# Varying a nanobody against Cse2/CasB

A loop tryptophan, flanked by a tyrosine and a glycine, marks an otherwise highly charged site on Cse2/CasB, a protein of bacterial type I-E CRISPR systems. Here we follow a nanobody directed at that site.

Target sequence: MSVELPDFVALRARFESEAFSNGARAELRRLPDMESVALCPALYRLFPGQKPDDRHLRLAFLLPCCKHDAKAKSLGTQLAKAKVSEARVLQVARAHSPLDLIQLRRLLTHAEPAVNWAEFGKTLWYWGDRARRQLVEDYYLAQFPLAKGAQQ

Starting nanobody: QVQLVETGGGLVQPGGSLRLSCTASGYTIDDSGSNWVRQAPGKGLEWLSGIGEITGRTRYVDSVKGRFTISRDNAKNTLYLQMNSLQPDDTAVYFCAGGSGGYYDIELFDYWGQGTQVTVSS

In silico complex, binder last:
């Protein structure tokens, strides 16, 4: 079974477009938790003609938090560059769904890191243990880079 | 340390019903999407059904829609598949799987059970 992925960069561009409206952007920015996303009218403007599921909810919940930068490194790397504390990153990685993404949204709202939405969107779409472990690994590798020739 | 253990398989006549269970240890069943997958004799893996961790929204492949029901009991850390109106072409090994928030993408599931045999024959 193949799964058609959203165009995550286009999704972020839609969020920023005049057609999406300031009202819809404000609705997404005011979301208090993951459960409220399903009741948010702006969700249905992001995904017209679709039946949203948890993958769409995760995208919509994090969409307002970060600008797109095609040159940005992984999220973990960007959080390290923004000097987000180890404890806060570990709080995200060790939390159960949906608390993990609530904590991530808090971090992103404060740190405002650049992200490559092509990669970040895919990370949210497949969010799970692998994504949380990768976040931690990338964060620490950015703080303690491997010596030349030791990687791989 | 993550283990998924399926139970409830067996031999049943056409038109019969079975309820499969999958008990998890080493992680929580509602932490990511949870899925049922089967493998019929001589065939590849077929994704059957999934349940989302946030909303509990369920999805089914068309061939089982209306006959199979996925559910979970978070207190027991257990996933279920209620199978009704079973037919001989439902004969397969049934697996529970998870660890990824993407339904359907079987190759991305981190955790798999050992499977339980379901045989439907007259």
């Amino acid at each position: 079974m193949s799964v058609e992925l959203p165009d995550f960069v286009a999704l972020r561009a839609r969020f920023e477009s005049e057609a999406f409206s300031n009202g819809a952007r404000a609705e997404l920015r005011r979301l208090p938790d993951m459960e409220s996303v399903a009741l948010c009218p702006a969700l249905y403007r992001l995904f017209p003609g679709q039946k949203p599921d948890d993958r769409h909810l995760r995208l919509a919940f994090l969409l307002p938090c970060c600008k797109h930068d095609a040159k940005a490194k992984s999220l973990g790397t960007q959080l390290a560059k923004a000097k987000v504390s180890e404890a806060r990153v570990l709080q995200v990685a060790r939390a159960h769904s949906p608390l993990d993404l609530i904590q991530l949204r808090r971090l992103l709202t404060h740190a405002e890191p650049a992200v490559n939405w092509a990669e970040f969107g895919k990370t949210l779409w497949y969010w799970g243990d692998r994504a949380r472990r990768q976040l931690v690994e990338d964060y620490y590798l950015a703080q303690f880079p491997l010596a030349k020739g030791a990687q791989q | 340390q993550v283990q998924l253990v399926e139970t409830g398989g067996g031999l049943v006549q056409p038109g019969g019903s079975l309820r499969l269970s999958c008990t998890a240890s080493g992680y929580t069943i509602d932490d990511s999407g949870s899925n049922w997958v089967r493998q019929a004799p001589g065939k590849g893996l077929e994704w059957l059904s999934g349940i989302g961790e946030i909303t509990g929204r369920t999805r089914y492949v068309d061939s089982v829609k209306g006959r199979f029901t996925i559910s979970r009991d978070n207190a027991k850390n257990t996933l279920y598949l209620q199978m009704n109106s079973l037919q001989p072409d439902d004969t397969a090994v049934y697996f529970c799987a998870g660890g990824s928030g993407g339904y359907y993408d079987i190759e991305l599931f981190d955790y798999w059970g050992q499977g339980t045999q379901v045989t439907v024959s007259s």

All structures and binding changes described here come from calculation, not experiment. Residues are numbered sequentially along each chain, without an antibody numbering scheme.

In the starting model, the nanobody's CDR3 loop meets that tryptophan, Trp127, and its neighbor Tyr126. CDR2 faces target Asp53, Asp54 and Arg58, while CDR1 reaches target Ser97 and Arg132. Each step modifies the current lead, the best design so far, and is judged against it.

## Step 1: Y104F

Tyr104 in CDR3 rests against target Met1 and Val3. With phenylalanine in its place, computed binding goes down. The variant has no reliable modelled pose, and the original contacts do not explain why the hydroxyl should matter.

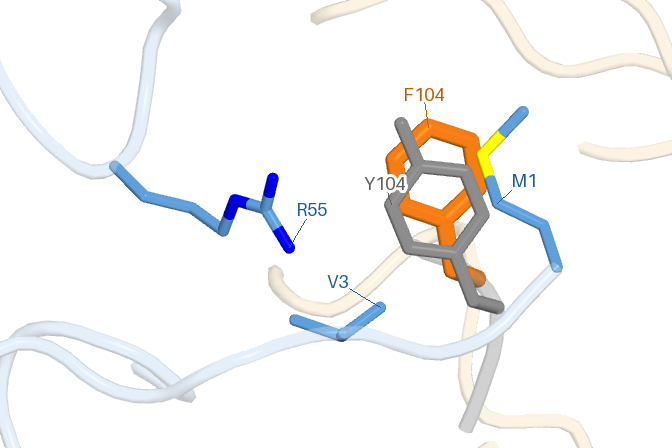
Y104F beside target Met1, Val3 and Arg55, with the old side chain gray, the new one orange and target residues blue. In every panel, a dashed line is a polar contact in that particular model; the text follows the consensus of the predictions, so the two can differ.

## Step 2: I54F, G101T and D105E

Binder Ile54 touches target Met34 and Asp54, the backbone of binder Gly101 hydrogen-bonds to target Arg58 and Trp127, and binder Asp105 hydrogen-bonds to target Tyr126. Enlarging all three is strongly disfavored by the calculation. No dependable structure emerges, and the loss cannot be assigned to any one replacement.

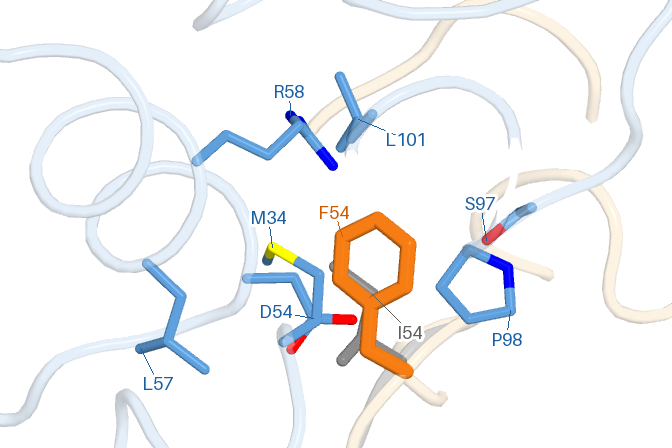
I54F among target residues including Met34, Asp54 and Pro98.

## Step 3: G101W

Binder Gly101, bonded through its backbone to target Arg58 and Trp127, now changes alone. Tryptophan here is predicted to be severely damaging. The pose is uncertain, but a bulky ring probably cannot fit where the main chains meet so closely.

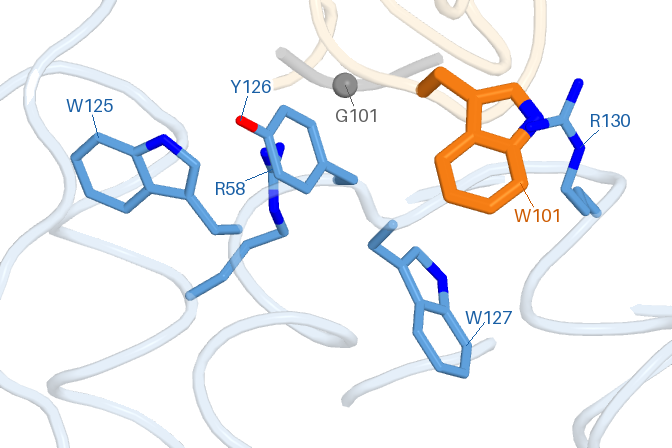
G101W laid onto the earlier design's pose, near target Arg58, Trp125, Tyr126 and Trp127.

## Step 4: L108Y

Leu108 in CDR3 lies against target Tyr126. When it becomes tyrosine, computed binding goes up sharply, and this variant replaces the starting design as the current lead.

The new ring still meets target Tyr126 and adds a hydrogen bond to target Lys122. Binder Ser100 also gains one to the backbone of target Tyr126. Tyrosine seems to suit this spot by offering a flat face to the aromatic neighbor and a polar tip to the lysine.

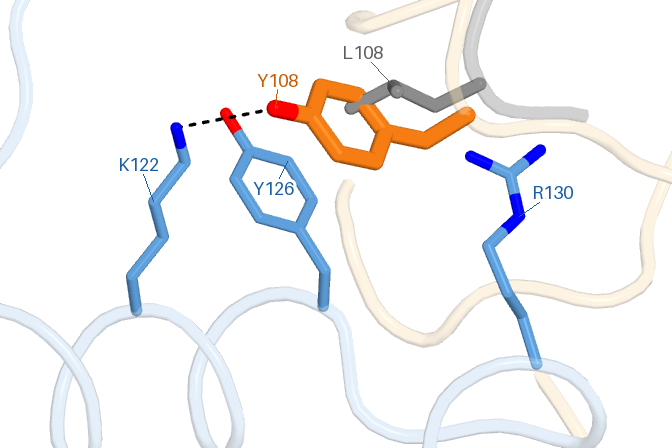
L108Y with target Lys122, Tyr126 and Arg130.

## Step 5: G101A

Alanine adds only a methyl group to binder Gly101, the backbone partner of target Arg58 and Trp127. The replacement is expected to hurt and is set aside. The bond to Trp127 survives, but that to Arg58 disappears, as do the links from binder Tyr108 to target Lys122 and binder Asp110 to target Arg133. Even a small side chain may disturb the loop.

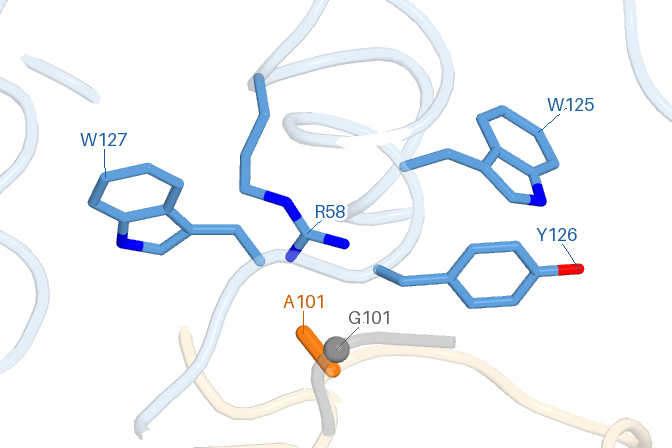
G101A with target Arg58, Trp125, Tyr126 and Trp127.

## Step 6: G99T

Gly99 in CDR3 only grazes target Gly128 and Asp129. The calculation heavily disfavors threonine here. It finds no lasting partner, while binder Ser100 loses its bond to target Tyr126 and binder Asp110 its salt bridge to target Arg133. This glycine may serve mainly to shape the loop for other residues.

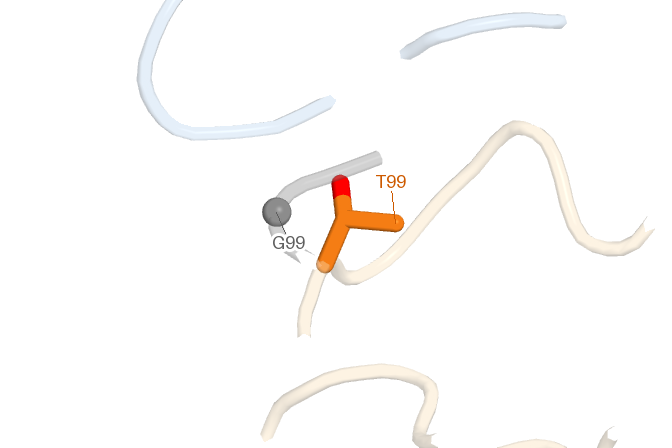
G99T, with no target residue near enough to be drawn.

## Step 7: G102R

Binder Gly102 makes light contact with target Arg55, Arg58, Trp125 and Tyr126. On replacement by arginine, computed binding goes down steeply. No trustworthy pose is available, though crowding and repulsion from the target's arginines are both plausible causes.

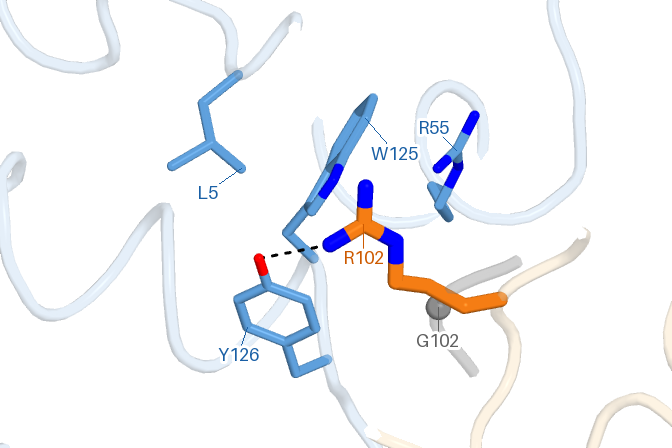
G102R near target Leu5, Arg55, Trp125 and Tyr126.

## Step 8: Y104I

In the current lead, binder Tyr104 leans on target Val3. Isoleucine is predicted to be advantageous, and it is carried forward with Tyr108.

The new side chain settles against target Met1, where a compact hydrophobic group may fit well. Some contacts lapse, including those from binder Ser100 to target Tyr126 and binder Asp110 to target Arg133, so the contacts explain the gain only partly.

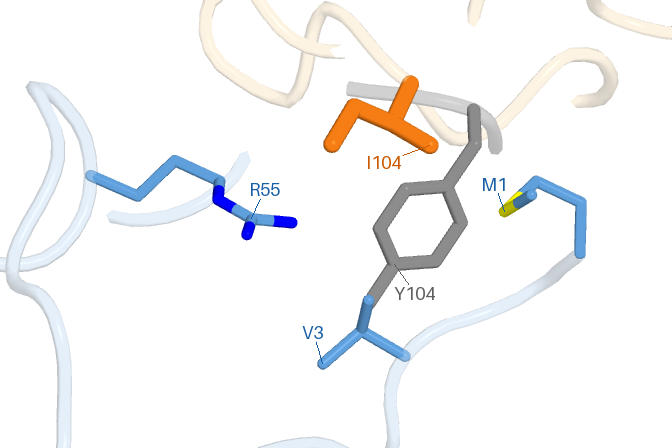
Y104I beside target Met1, Val3 and Arg55.

## Step 9: G101S

Serine brings a hydroxyl to binder position 101, where glycine bonds to target Arg58 and Trp127. This is expected to hurt considerably. Yet the model keeps the backbone bonds and adds side-chain hydrogen bonds to the same partners. The contacts do not account for the loss; the loop may need a backbone conformation that glycine adopts most easily.

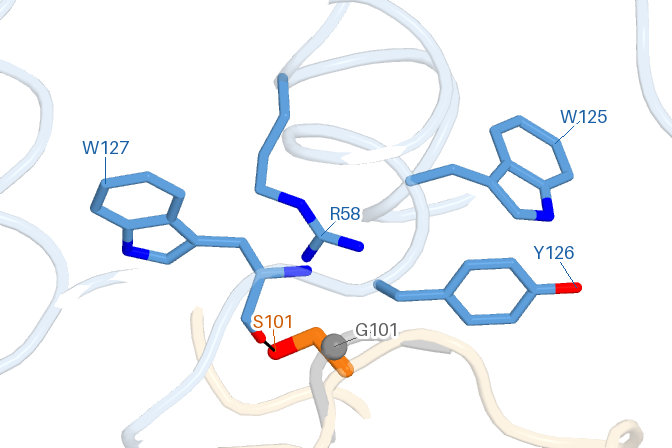
G101S with target Arg58, Trp125, Tyr126 and Trp127.

## Step 10: D30S

Asp30 in CDR1 just brushes target Ser97. Serine is predicted to be tolerated, with no clear change, and the current lead stands. Its contact is equally faint, suggesting a peripheral position. Binder Asp31 loses both a salt bridge to target Arg132 and an unfavorable approach to target Asp129, effects that may cancel.

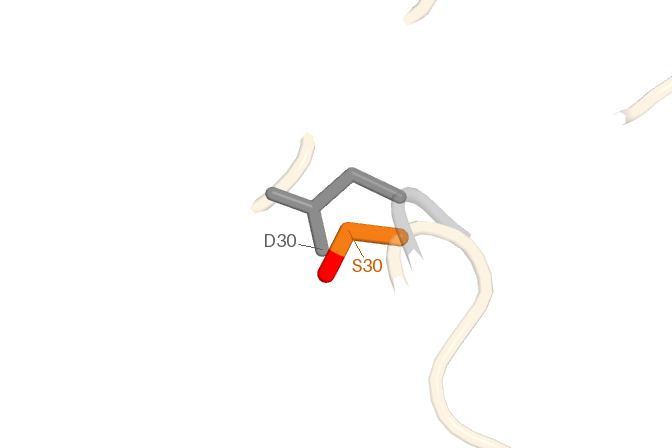
D30S, with no target residue within drawing range.

## Step 11: Y108L

Binder Tyr108, which hydrogen-bonds to target Lys122 and lies against target Tyr126, reverts to leucine. Computed binding goes down markedly. Leucine retains the Tyr126 contact but cannot bond to the lysine, and a backbone bond between binder Gly102 and target Trp125 also vanishes. This mirrors step 4 and supports the value of tyrosine in a second background.

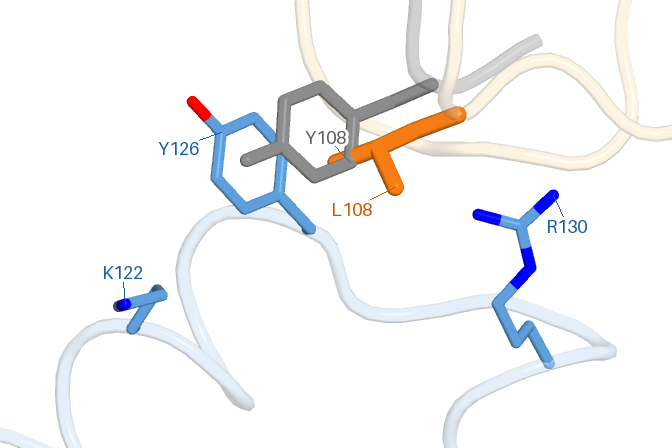
Y108L with target Lys122, Tyr126 and Arg130.

## Step 12: R57K

Arg57 in CDR2 sits against target Asp53. Lysine leaves computed binding essentially unchanged and is not adopted. It still touches Asp53 and adds a hydrogen bond to the backbone of target Pro52. Either long, positive side chain appears adequate here.

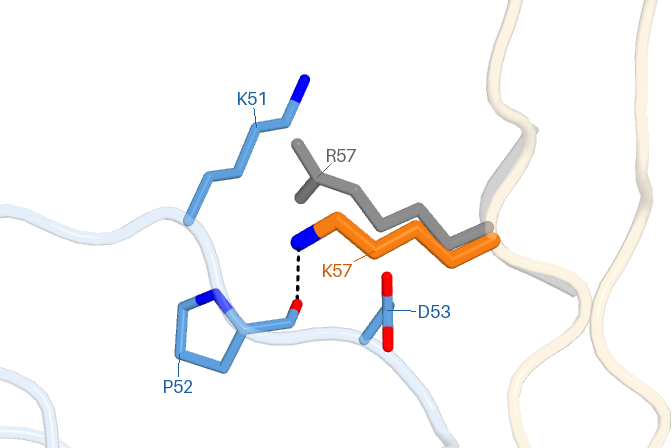
R57K beside target Lys51, Pro52 and Asp53.

## Step 13: S100L

Binder Ser100 has only slight contact with target Tyr126 and Trp127 in the current lead. Leucine is predicted to be highly damaging. The complex cannot be modelled with confidence, but this position between two glycines probably has little room for a larger, nonpolar group.

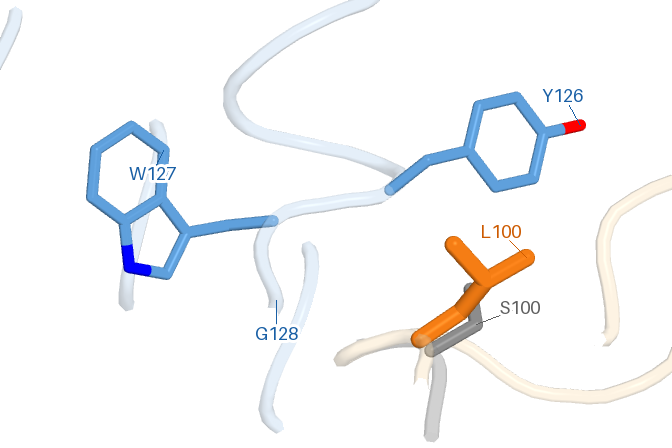
S100L near target Tyr126, Trp127 and Gly128.

## Step 14: G33A, I54R and I104R

Gly33 in CDR1 has no stable target partner, Ile54 in CDR2 touches target Met34 and Asp54, and Ile104 in CDR3 touches target Met1. Together, the three replacements are favored by the calculation and pass into the current lead.

Binder Arg54 keeps the backbone bond to target Asp54, lies along that residue and target Pro98, and hydrogen-bonds to target Ser97. Its positive charge may also complement the aspartate. Binder Ala33 remains without a steady partner, and binder Arg104 only skims target Met1 and Val3. Although Arg54 shows the clearest new interactions, no variant isolates it, so the gain belongs to the combination.

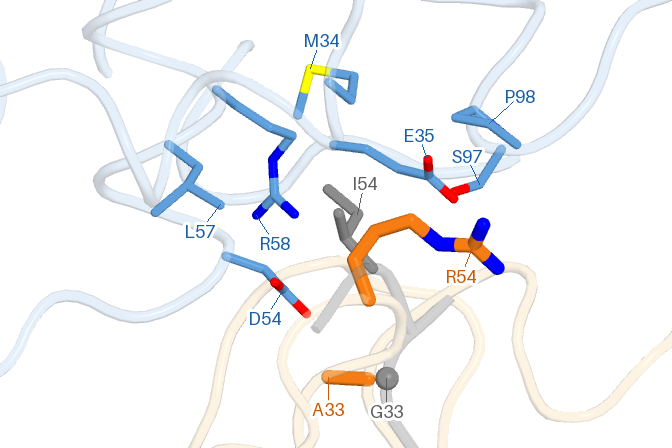
I54R and G33A, with target residues including Met34, Asp54, Ser97 and Pro98.

## Step 15: G101A

In this new background, binder Gly101 still bonds to target Arg58 and Trp127. Alanine is strongly disfavored by the calculation. This time the backbone bonds persist and the residue presses against both partners. As with serine, added contact brings no benefit, which again suggests strain or crowding in the loop.

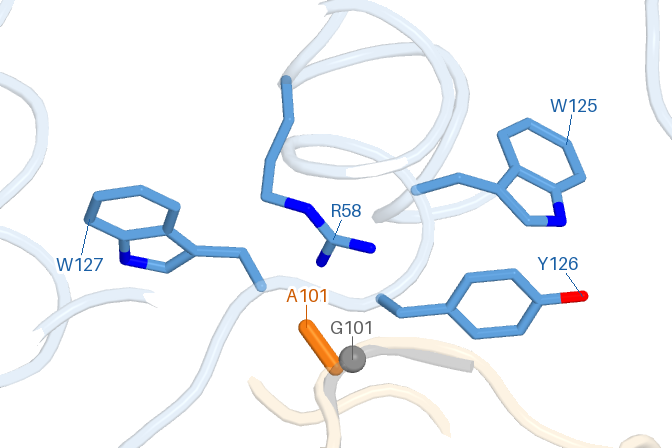
G101A among target Arg58, Trp125, Tyr126 and Trp127.

## Step 16: R59Y

Arg59 in CDR2 forms a salt bridge with target Asp53 and bonds to the backbone of target Lys51, but lies near the like charge of target Arg55. Tyrosine is predicted to be neutral, so arginine stays. The tyrosine touches and hydrogen-bonds to Asp53, which, with the relief of repulsion, may offset the lost salt bridge.

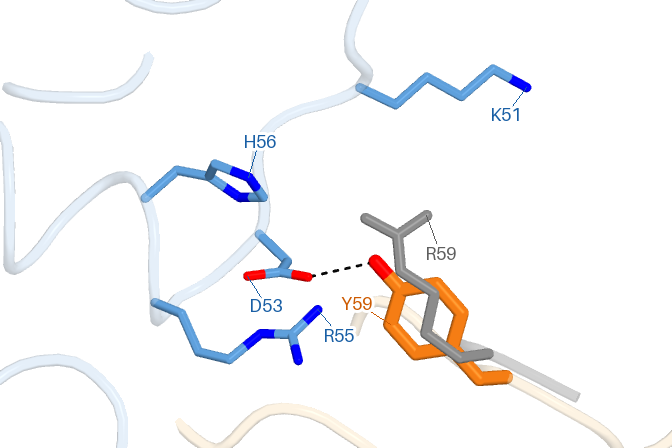
R59Y with target Lys51, Asp53, Arg55 and His56.

## The design with G33A, I54R, Y104R and L108Y

The best design of the series comes from step 14: QVQLVETGGGLVQPGGSLRLSCTASGYTIDDSASNWVRQAPGKGLEWLSGIGERTGRTRYVDSVKGRFTISRDNAKNTLYLQMNSLQPDDTAVYFCAGGSGGYRDIEYFDYWGQGTQVTVSS

Its computed binding is far better than that of the starting nanobody, and its interface is modelled with confidence.

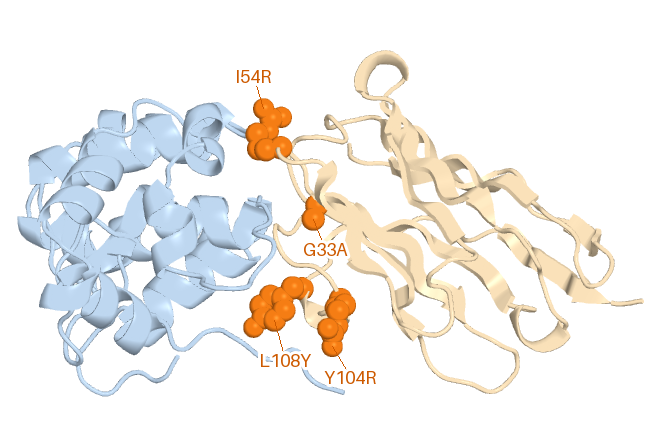
The whole final complex, with the target pale blue, the binder pale orange and side chains that differ from the start as orange spheres.

## What this target wants from a binder

The predictions favor a CDR3 that brings its backbone close to target Arg58, Tyr126 and Trp127. That means glycine at binder positions 99, 101 and 102 and a small serine at 100. Tyrosine at binder position 108, spanning target Tyr126 and Lys122, is the best-supported replacement. Around it, the model pairs binder Asp105 with target Tyr126, binder Asp110 with target Arg130 and Arg133, and binder Tyr111 with target Asp129, though none of these is varied alone.

The other loops supply mostly polar partners. Binder Asp31 and Glu53 form salt bridges with target Arg132 and Arg58, respectively, and binder Thr55 bonds to target Asp54. Arginine at binder position 54 is favored in company with Ala33 and Arg104. As single replacements for binder Tyr104, isoleucine is favored and phenylalanine is not. There is latitude at binder position 30 (aspartate or serine), 57 (arginine or lysine) and 59 (arginine or tyrosine).

Above all, the predictions advise against enlarging binder residues 99 to 102, even where a new side chain appears to add contacts.